# Mutational analysis of an antibody Fv designed against an ArsR family regulator

The target was an ArsR family transcriptional regulator from Pseudomonadota, or possibly one domain of it. The site comprised mainly two helical stretches and the loop and short strand between them.

Target sequence: MSYFDYHMEHVRLAVLRVLTEAPGYAGNDSVLASAIGALGLTVTRDQLRTQIAWLEEQNLITTVRPTPSLIVAKITERGCDVAKGVAVIPGVQRPSPGA

Starting Fv: VH: QVQLVQSGAEVKKPGSSVKVSCKASGYTFTHLKAHWVRQAPGQGLEWIGYISTFLDRVEYNQKFKDKATITADESTNTAYMELSSLRSEDTAVYYCARADGFPMYWGQGTLVTVSS VL: DIQMTQSPSTLSASVGDRVTITCSASSSDYFLHWYQQKPGKAPKLLIYTASNLASGVPARFSGSGSGTEFTLTISSLQPDDFATYYCHQENLYTWTFGQGTKVEVK

Predicted starting complex, target first:
Amino acid sequence: MSYFDYHMEHVRLAVLRVLTEAPGYAGNDSVLASAIGALGLTVTRDQLRTQIAWLEEQNLITTVRPTPSLIVAKITERGCDVAKGVAVIPGVQRPSPGA
Amino acid sequence: QVQLVQSGAEVKKPGSSVKVSCKASGYTFTHLKAHWVRQAPGQGLEWIGYISTFLDRVEYNQKFKDKATITADESTNTAYMELSSLRSEDTAVYYCARADGFPMYWGQGTLVTVSS
Amino acid sequence: DIQMTQSPSTLSASVGDRVTITCSASSSDYFLHWYQQKPGKAPKLLIYTASNLASGVPARFSGSGSGTEFTLTISSLQPDDFATYYCHQENLYTWTFGQGTKVEVK
């Protein structure tokens, strides 16, 4: 796997982790970009939106578009299991011990 | 229902330190996440920092990075905040706020009074 | 760093009045919440993520706004509503509070 592929797998985990702590288990892509940036993970808005789409395809999140310029993601029960390391899915980095 | 119980009020001399605790009961959190907020008499709310064992991260408001040290003990489900080199302007009520997702719960507050 | 301006600082009102409090932020990359605080009590969550009413909060409270401009509205002020109100922005890792709005008896 390339560095980019590992980085995107980390971003996917970070998105799930952020959503498990978010109010209402949901957040828009602007807040998600800000939150994962604070964790030291730098992505473009397009890269983040690609990972959001991937996560939705896996049924780890659901999305709505309240406006054309915003995506709101909400984590599913399965997504929470993956974020906590209870479930494993190829394409999402495993949480470190103690997470 | 989740209850956050903070340690009792403290009266301290300038130059000393204090350690405030925040213990959760009534629910077993999967992770410990806690924010600390202060409120000086007659003043607004001011964020100090947070700890998350889920994210393995501690973050401080830049104003408090040399004043506060935030720690946690998952085995006792307790978060701590230590304030060092106390000055009279550190007199305030100190709150903890904790979550495992939403909603956010608040402790009752701990009054720290710094006077000679 | 996020900068927040909450307005007004103090508001005198009577029971039955419609009360409006505004919060402006320098950035749109944060969640916005509203809290109520009474003397000697911890803050109480009213509205989360701009417009969602928190559990147990009376329907006369509502929030609106997006981006950098937000409003808390109390449609018909009740005696229990005289308190201080704070807007709060956060990205889960950094928190910022507005300076507060004291709603007091006219």

HC and LC denote the binder's heavy and light chains, each numbered sequentially rather than by an antibody scheme. All structures and outcomes were model predictions, and none was tested by experiment.

In the starting model, HC K33 formed a salt bridge with target E21, while HC F54 and L55 lay against target R17. HC F102 and LC F31, H33 and Y48 surrounded target P23 in the loop. LC L92 and Y93 covered a largely nonpolar surface that included target V18, A35 and L39. Each mutation was compared with the parent, meaning the best design up to that point.

## Trial 1. LC L92H

LC L92H, in CDR-L3, greatly underperformed the parent in silico. The leucine had rested against target V18, E21 and A22, and the variant could not be placed reliably. A polar imidazole probably suited this mostly aliphatic patch poorly.

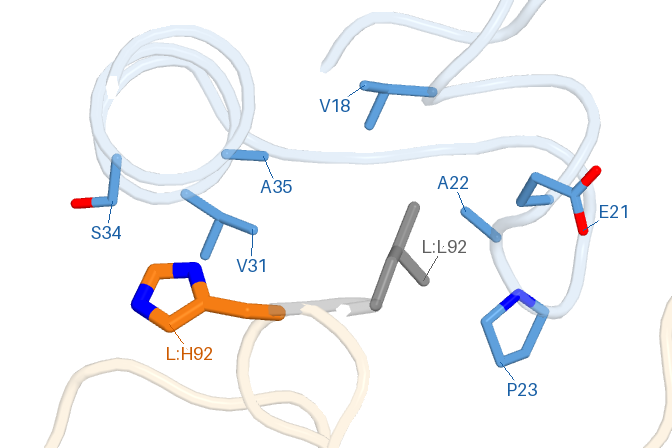
LC L92H is shown near target V18, E21 and A22, with the old side chain gray, the new one orange and target residues blue. In every panel, a dashed line is a polar contact in that particular model; the discussion ignores those that don't recur across predictions.

## Trial 2. HC K33R

By the score, HC K33R in CDR-H1 was far inferior. The lysine had lain along target E21 and paired with its charge, whereas arginine gave no dependable binding geometry. Because the charge was preserved, the broader guanidinium group may have been the difficulty.

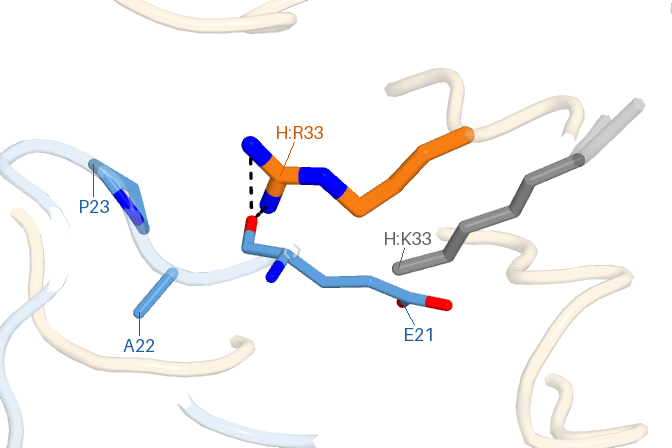
HC K33R is shown with target E21, A22 and P23.

## Trial 3. LC Y30N

The CDR-L1 mutation LC Y30N underperformed by a wide margin in silico. The tyrosine had only grazed target V31 and S34, yet the asparagine variant had no well-defined pose. Such slight contacts did not explain the size of the loss.

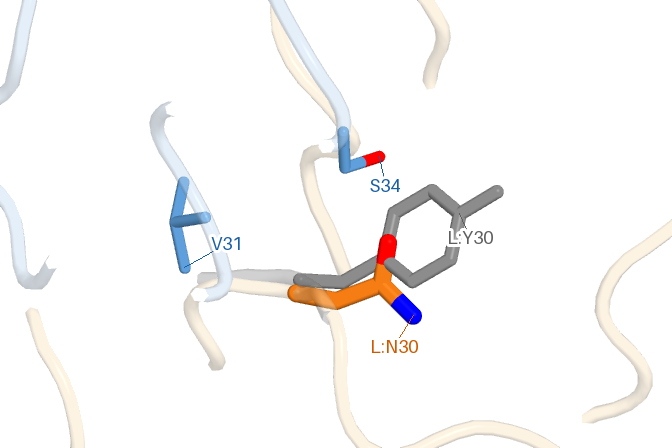
LC Y30N is overlaid on the parent's pose beside target V31 and S34.

## Trial 4. LC D29Y

At the neighbouring position, LC D29Y was much inferior by the score. The aspartate had hydrogen-bonded to target S34 through its backbone, and the variant's placement was uncertain. Tyrosine could in principle make the same backbone bond, so its bulk was a plausible cause.

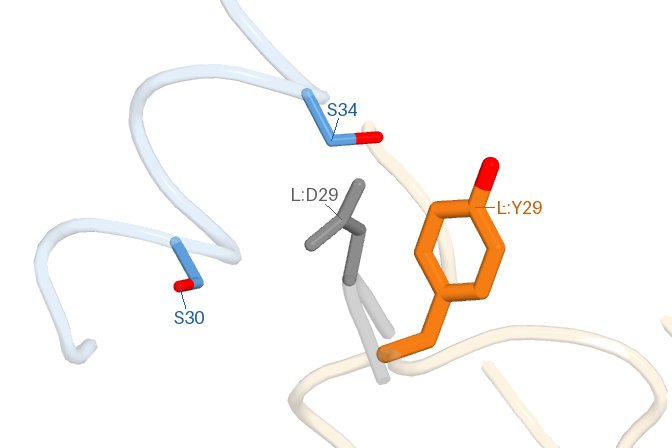
LC D29Y is overlaid on the parent's pose near target S30 and S34.

## Trial 5. LC L92Y

LC L92Y underperformed heavily in silico. No convincing complex emerged once tyrosine replaced the leucine that met target V18, E21 and A22. Together with the histidine result, this suggested that flat rings bearing polar groups fitted here less well than a branched aliphatic chain.

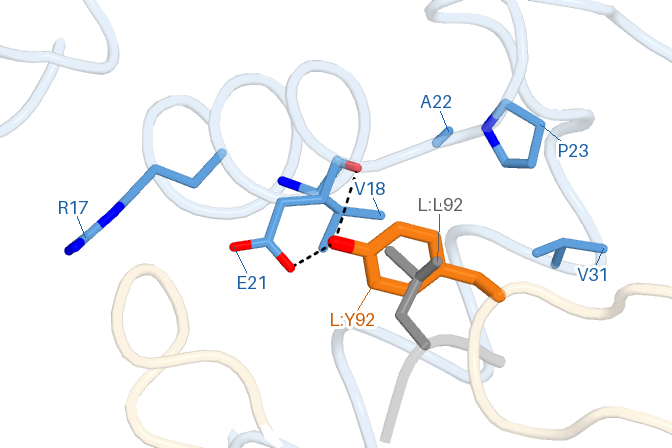
LC L92Y is shown among target R17, V18, E21 and A22.

## Trial 6. LC Y30R

With LC Y30R, the design was far inferior by the score. Tyrosine's marginal contact with target V31 and S34 again gave way to an unreliable pose. Both a small polar and a long charged replacement had now fared poorly, hinting that the ring mattered in a way its contacts did not reveal.

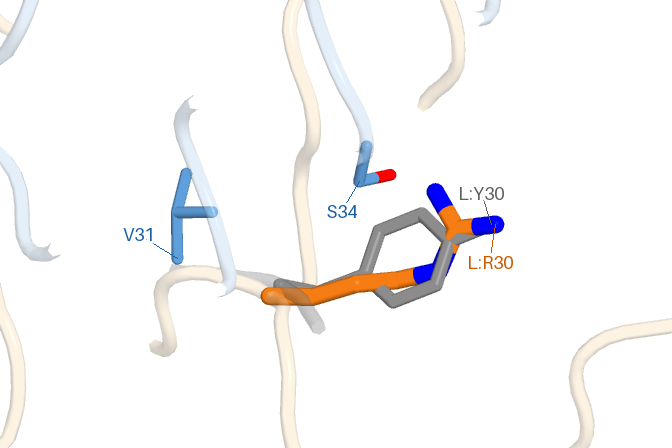
LC Y30R is superimposed on the parent's pose with target V31 and S34.

## Trial 7. HC P103H

HC P103H, in CDR-H3, outperformed the parent in silico and was carried forward. Neither residue touched the target consistently, but the adjacent HC F102 gained contact with target G24. The benefit therefore seemed indirect: removing proline's backbone constraint may have let CDR-H3 settle against the target loop.

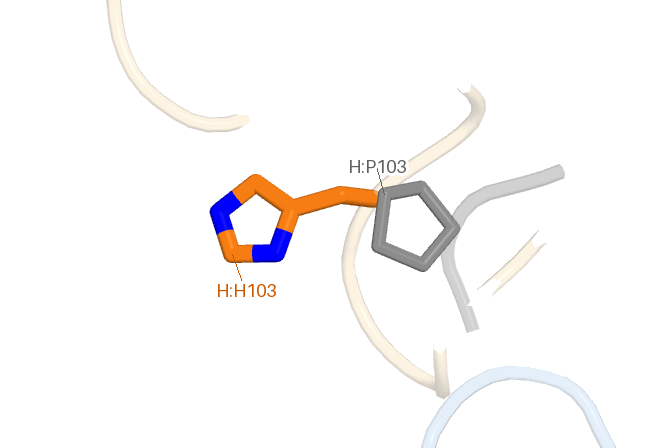
HC P103H is shown, with no target residue close enough to draw.

## Trial 8. HC K33P

Against the new parent, HC K33P was greatly inferior by the score. The lysine had lain against target E21, now hydrogen-bonding to its backbone, and the proline variant yielded no trustworthy pose. Proline lacks lysine's reach and amino group, and may also have distorted CDR-H1.

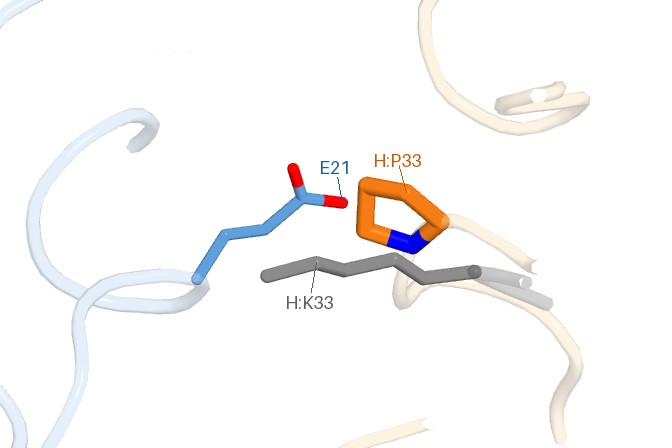
HC K33P is overlaid on the parent's pose next to target E21.

## Trial 9. LC Y93F

LC Y93F, in CDR-L3, was superior by the score and became the parent. Both rings contacted target A35, A38 and L39. With those contacts unchanged, the likely advantage was removal of a hydroxyl group from beside a nonpolar helix face.

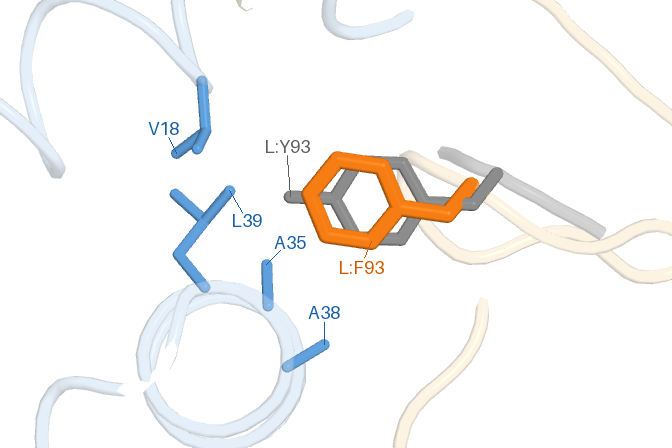
LC Y93F is shown with target V18, A35, A38 and L39.

## Trial 10. HC L55R

In silico, the CDR-H2 mutation HC L55R strongly underperformed. The leucine had sat against target R17 and E21, and the variant could not be positioned with confidence. Arginine might have paired with target E21, but repulsion from target R17 or lost nonpolar packing probably mattered more.

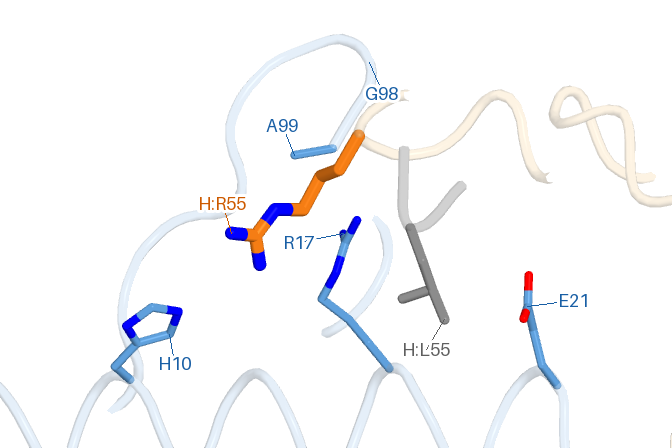
HC L55R is superimposed on the parent's pose near target H10, R17 and E21.

## Trial 11. HC G101V

HC G101V, in CDR-H3, proved far inferior by the score. Valine kept glycine's backbone-to-backbone hydrogen bond with target G24 and added packing against target G24 and Y25. Elsewhere, LC N91 gained a hydrogen bond to target S34, and HC K33 exchanged its bond to the target E21 backbone for a salt bridge. However, HC S52 lost its hydrogen bond to target E21, and HC F54 lost contact with target A83. The added side chain may have shifted the heavy chain at a cost that exceeded the local gain.

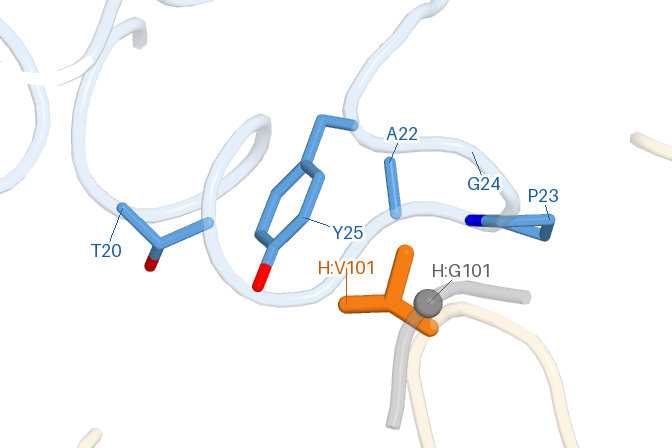
HC G101V is shown beside target P23, G24 and Y25.

## Trial 12. LC D29V

The design carrying LC D29V outperformed its parent in silico and replaced it. The aspartate had by now been hydrogen-bonded to target S30, whereas valine made no persistent target contact. Nearby, LC Y30 gained packing against target S30 and V31, although LC F31 lost contact with target G27. HC F54 also reached target T20. Compact valine, unlike the tyrosine tried earlier, may have helped CDR-L1 present LC Y30 to the helix.

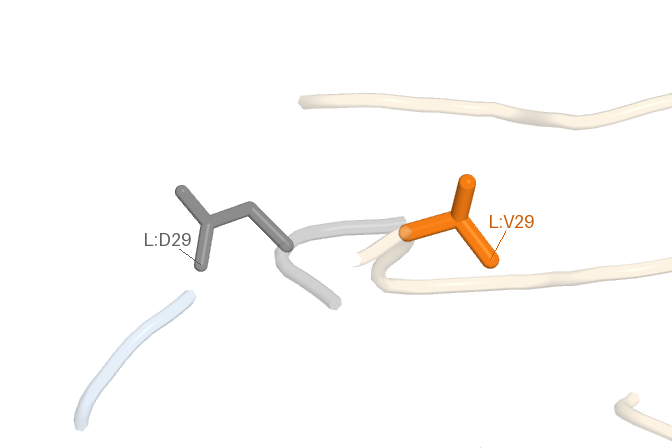
LC D29V is shown with the old binder laid onto the new pose and no target residue within drawing range.

## Trial 13. LC N91S

LC N91S, in CDR-L3, was inferior by the score, and by a large margin. In this background, neither asparagine nor serine engaged the target steadily. Even so, HC D100 lost its backbone hydrogen bond to target Y25, and LC Y30 lost contact with target S30. The asparagine may have supported the arrangement of the neighbouring loops.

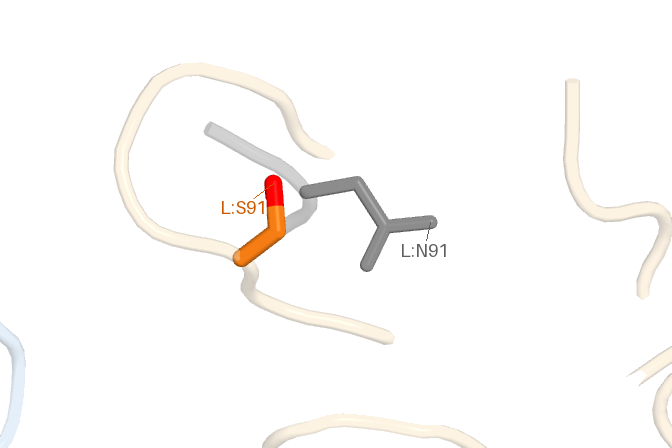
LC N91S is shown, with no target residue near enough to include.

## Trial 14. HC K33R

Repeated in the current parent, HC K33R again underperformed severely in silico. Lysine had touched target E21 and hydrogen-bonded to its backbone, while arginine once more left the pose unresolved. The repetition supported a preference for lysine's shape beyond its charge.

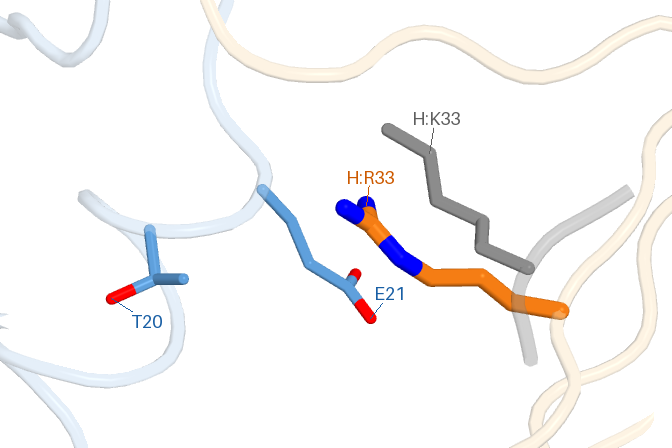
HC K33R is overlaid on the parent's pose with target T20 and E21.

## Trial 15. LC L92K

By the score, LC L92K was much inferior to the parent. The leucine now lay against target S34 and A35, and no reliable complex formed with lysine. Burying a charge was probably costly, consistent with the poor showing of histidine and tyrosine, which also introduced polar groups.

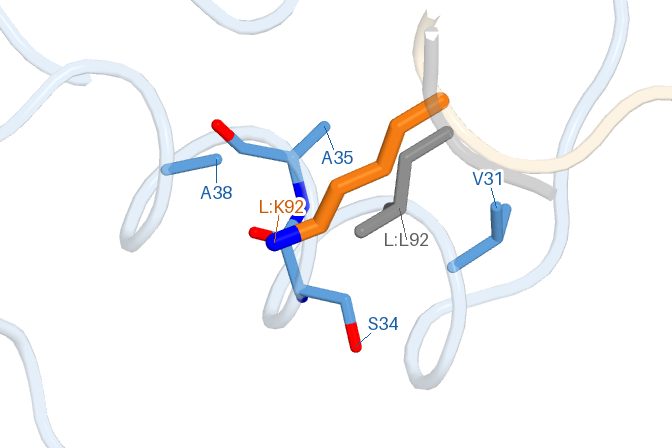
LC L92K is superimposed on the parent's pose beside target V31, S34, A35 and A38.

## Trial 16. LC F31V

LC F31V, in CDR-L1, underperformed in silico, though less sharply than the earlier unsuccessful mutations. Phenylalanine had spanned target P23 and V31, whereas valine reached only P23. Also lost were the contacts of LC H33 with target P23 and LC Y30 with target S30, and the backbone hydrogen bond from HC D100 to target Y25. Valine appeared too short to bridge loop and helix.

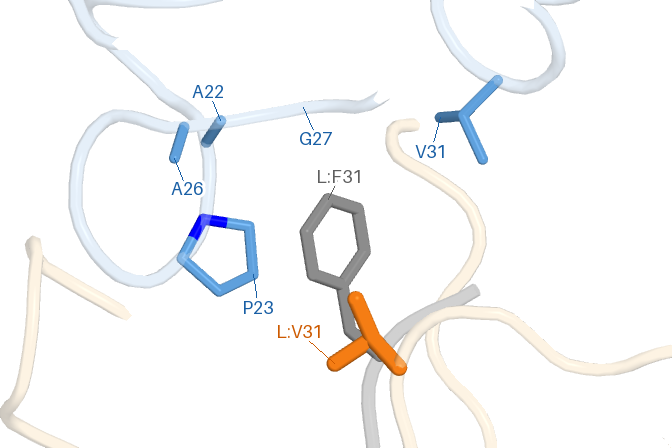
LC F31V is shown with target A22, P23, G27 and V31.

## Trial 17. HC V58I

HC V58I, in CDR-H2, was about level with the parent by the score and was not retained. Neither side chain made lasting contact with the target, so one additional carbon presumably mattered little.

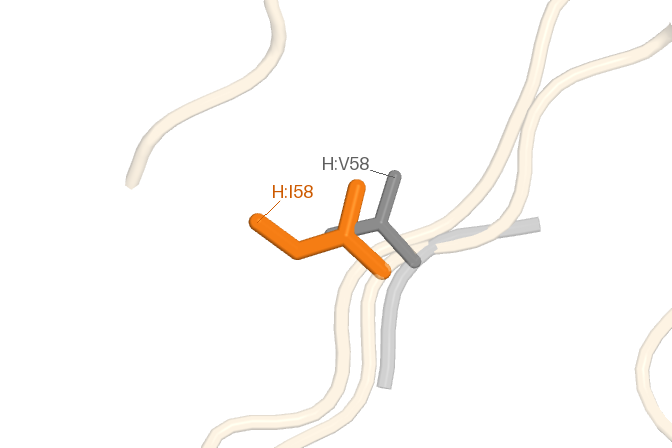
HC V58I is shown, with no target residue close enough to appear.

## The best design

The best design combined HC P103H, LC Y93F and LC D29V. It far outperformed the starting Fv in silico, and its interface was predicted with moderate confidence.

Final Fv: VH: QVQLVQSGAEVKKPGSSVKVSCKASGYTFTHLKAHWVRQAPGQGLEWIGYISTFLDRVEYNQKFKDKATITADESTNTAYMELSSLRSEDTAVYYCARADGFHMYWGQGTLVTVSS VL: DIQMTQSPSTLSASVGDRVTITCSASSSVYFLHWYQQKPGKAPKLLIYTASNLASGVPARFSGSGSGTEFTLTISSLQPDDFATYYCHQENLFTWTFGQGTKVEVK

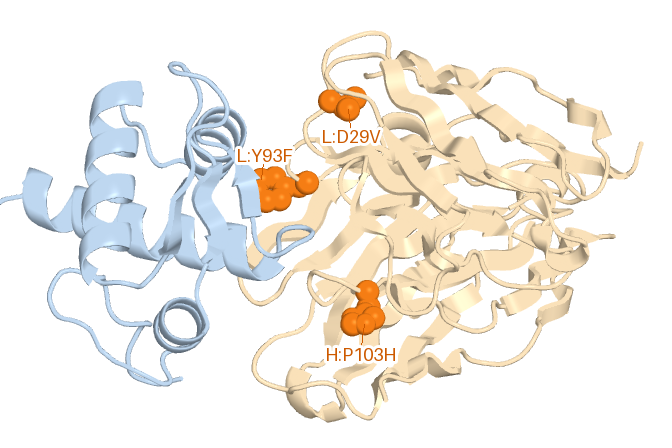
The final complex is shown with the target pale blue, the binder pale orange and the side chains of HC P103H, LC D29V and LC Y93F as orange spheres.

## What the predictions favored at this site

Around target R17 and E21, the predictions favored lysine at HC 33, a hydrogen bond from HC S52, and nonpolar packing from HC F54 and L55. Along the target loop from P23 to Y25, they favored backbone hydrogen bonds from CDR-H3, with glycine at HC 101 and rings at HC 102 and LC 31.

On the target helix spanning S30 to L39, the preferred side chains were tyrosine at LC 30, leucine at LC 92 and phenylalanine at LC 93. Positions without steady target contact also counted, probably by shaping the loops: histidine was favored at HC 103, valine at LC 29 and asparagine at LC 91.

The predictions disfavored arginine or proline at HC 33, arginine at HC 55, polar or charged groups at LC 92, a bulky ring at LC 29, and loss of the rings at LC 30 and 31. They also disfavored valine at HC 101, where extra local packing came with lost contacts elsewhere.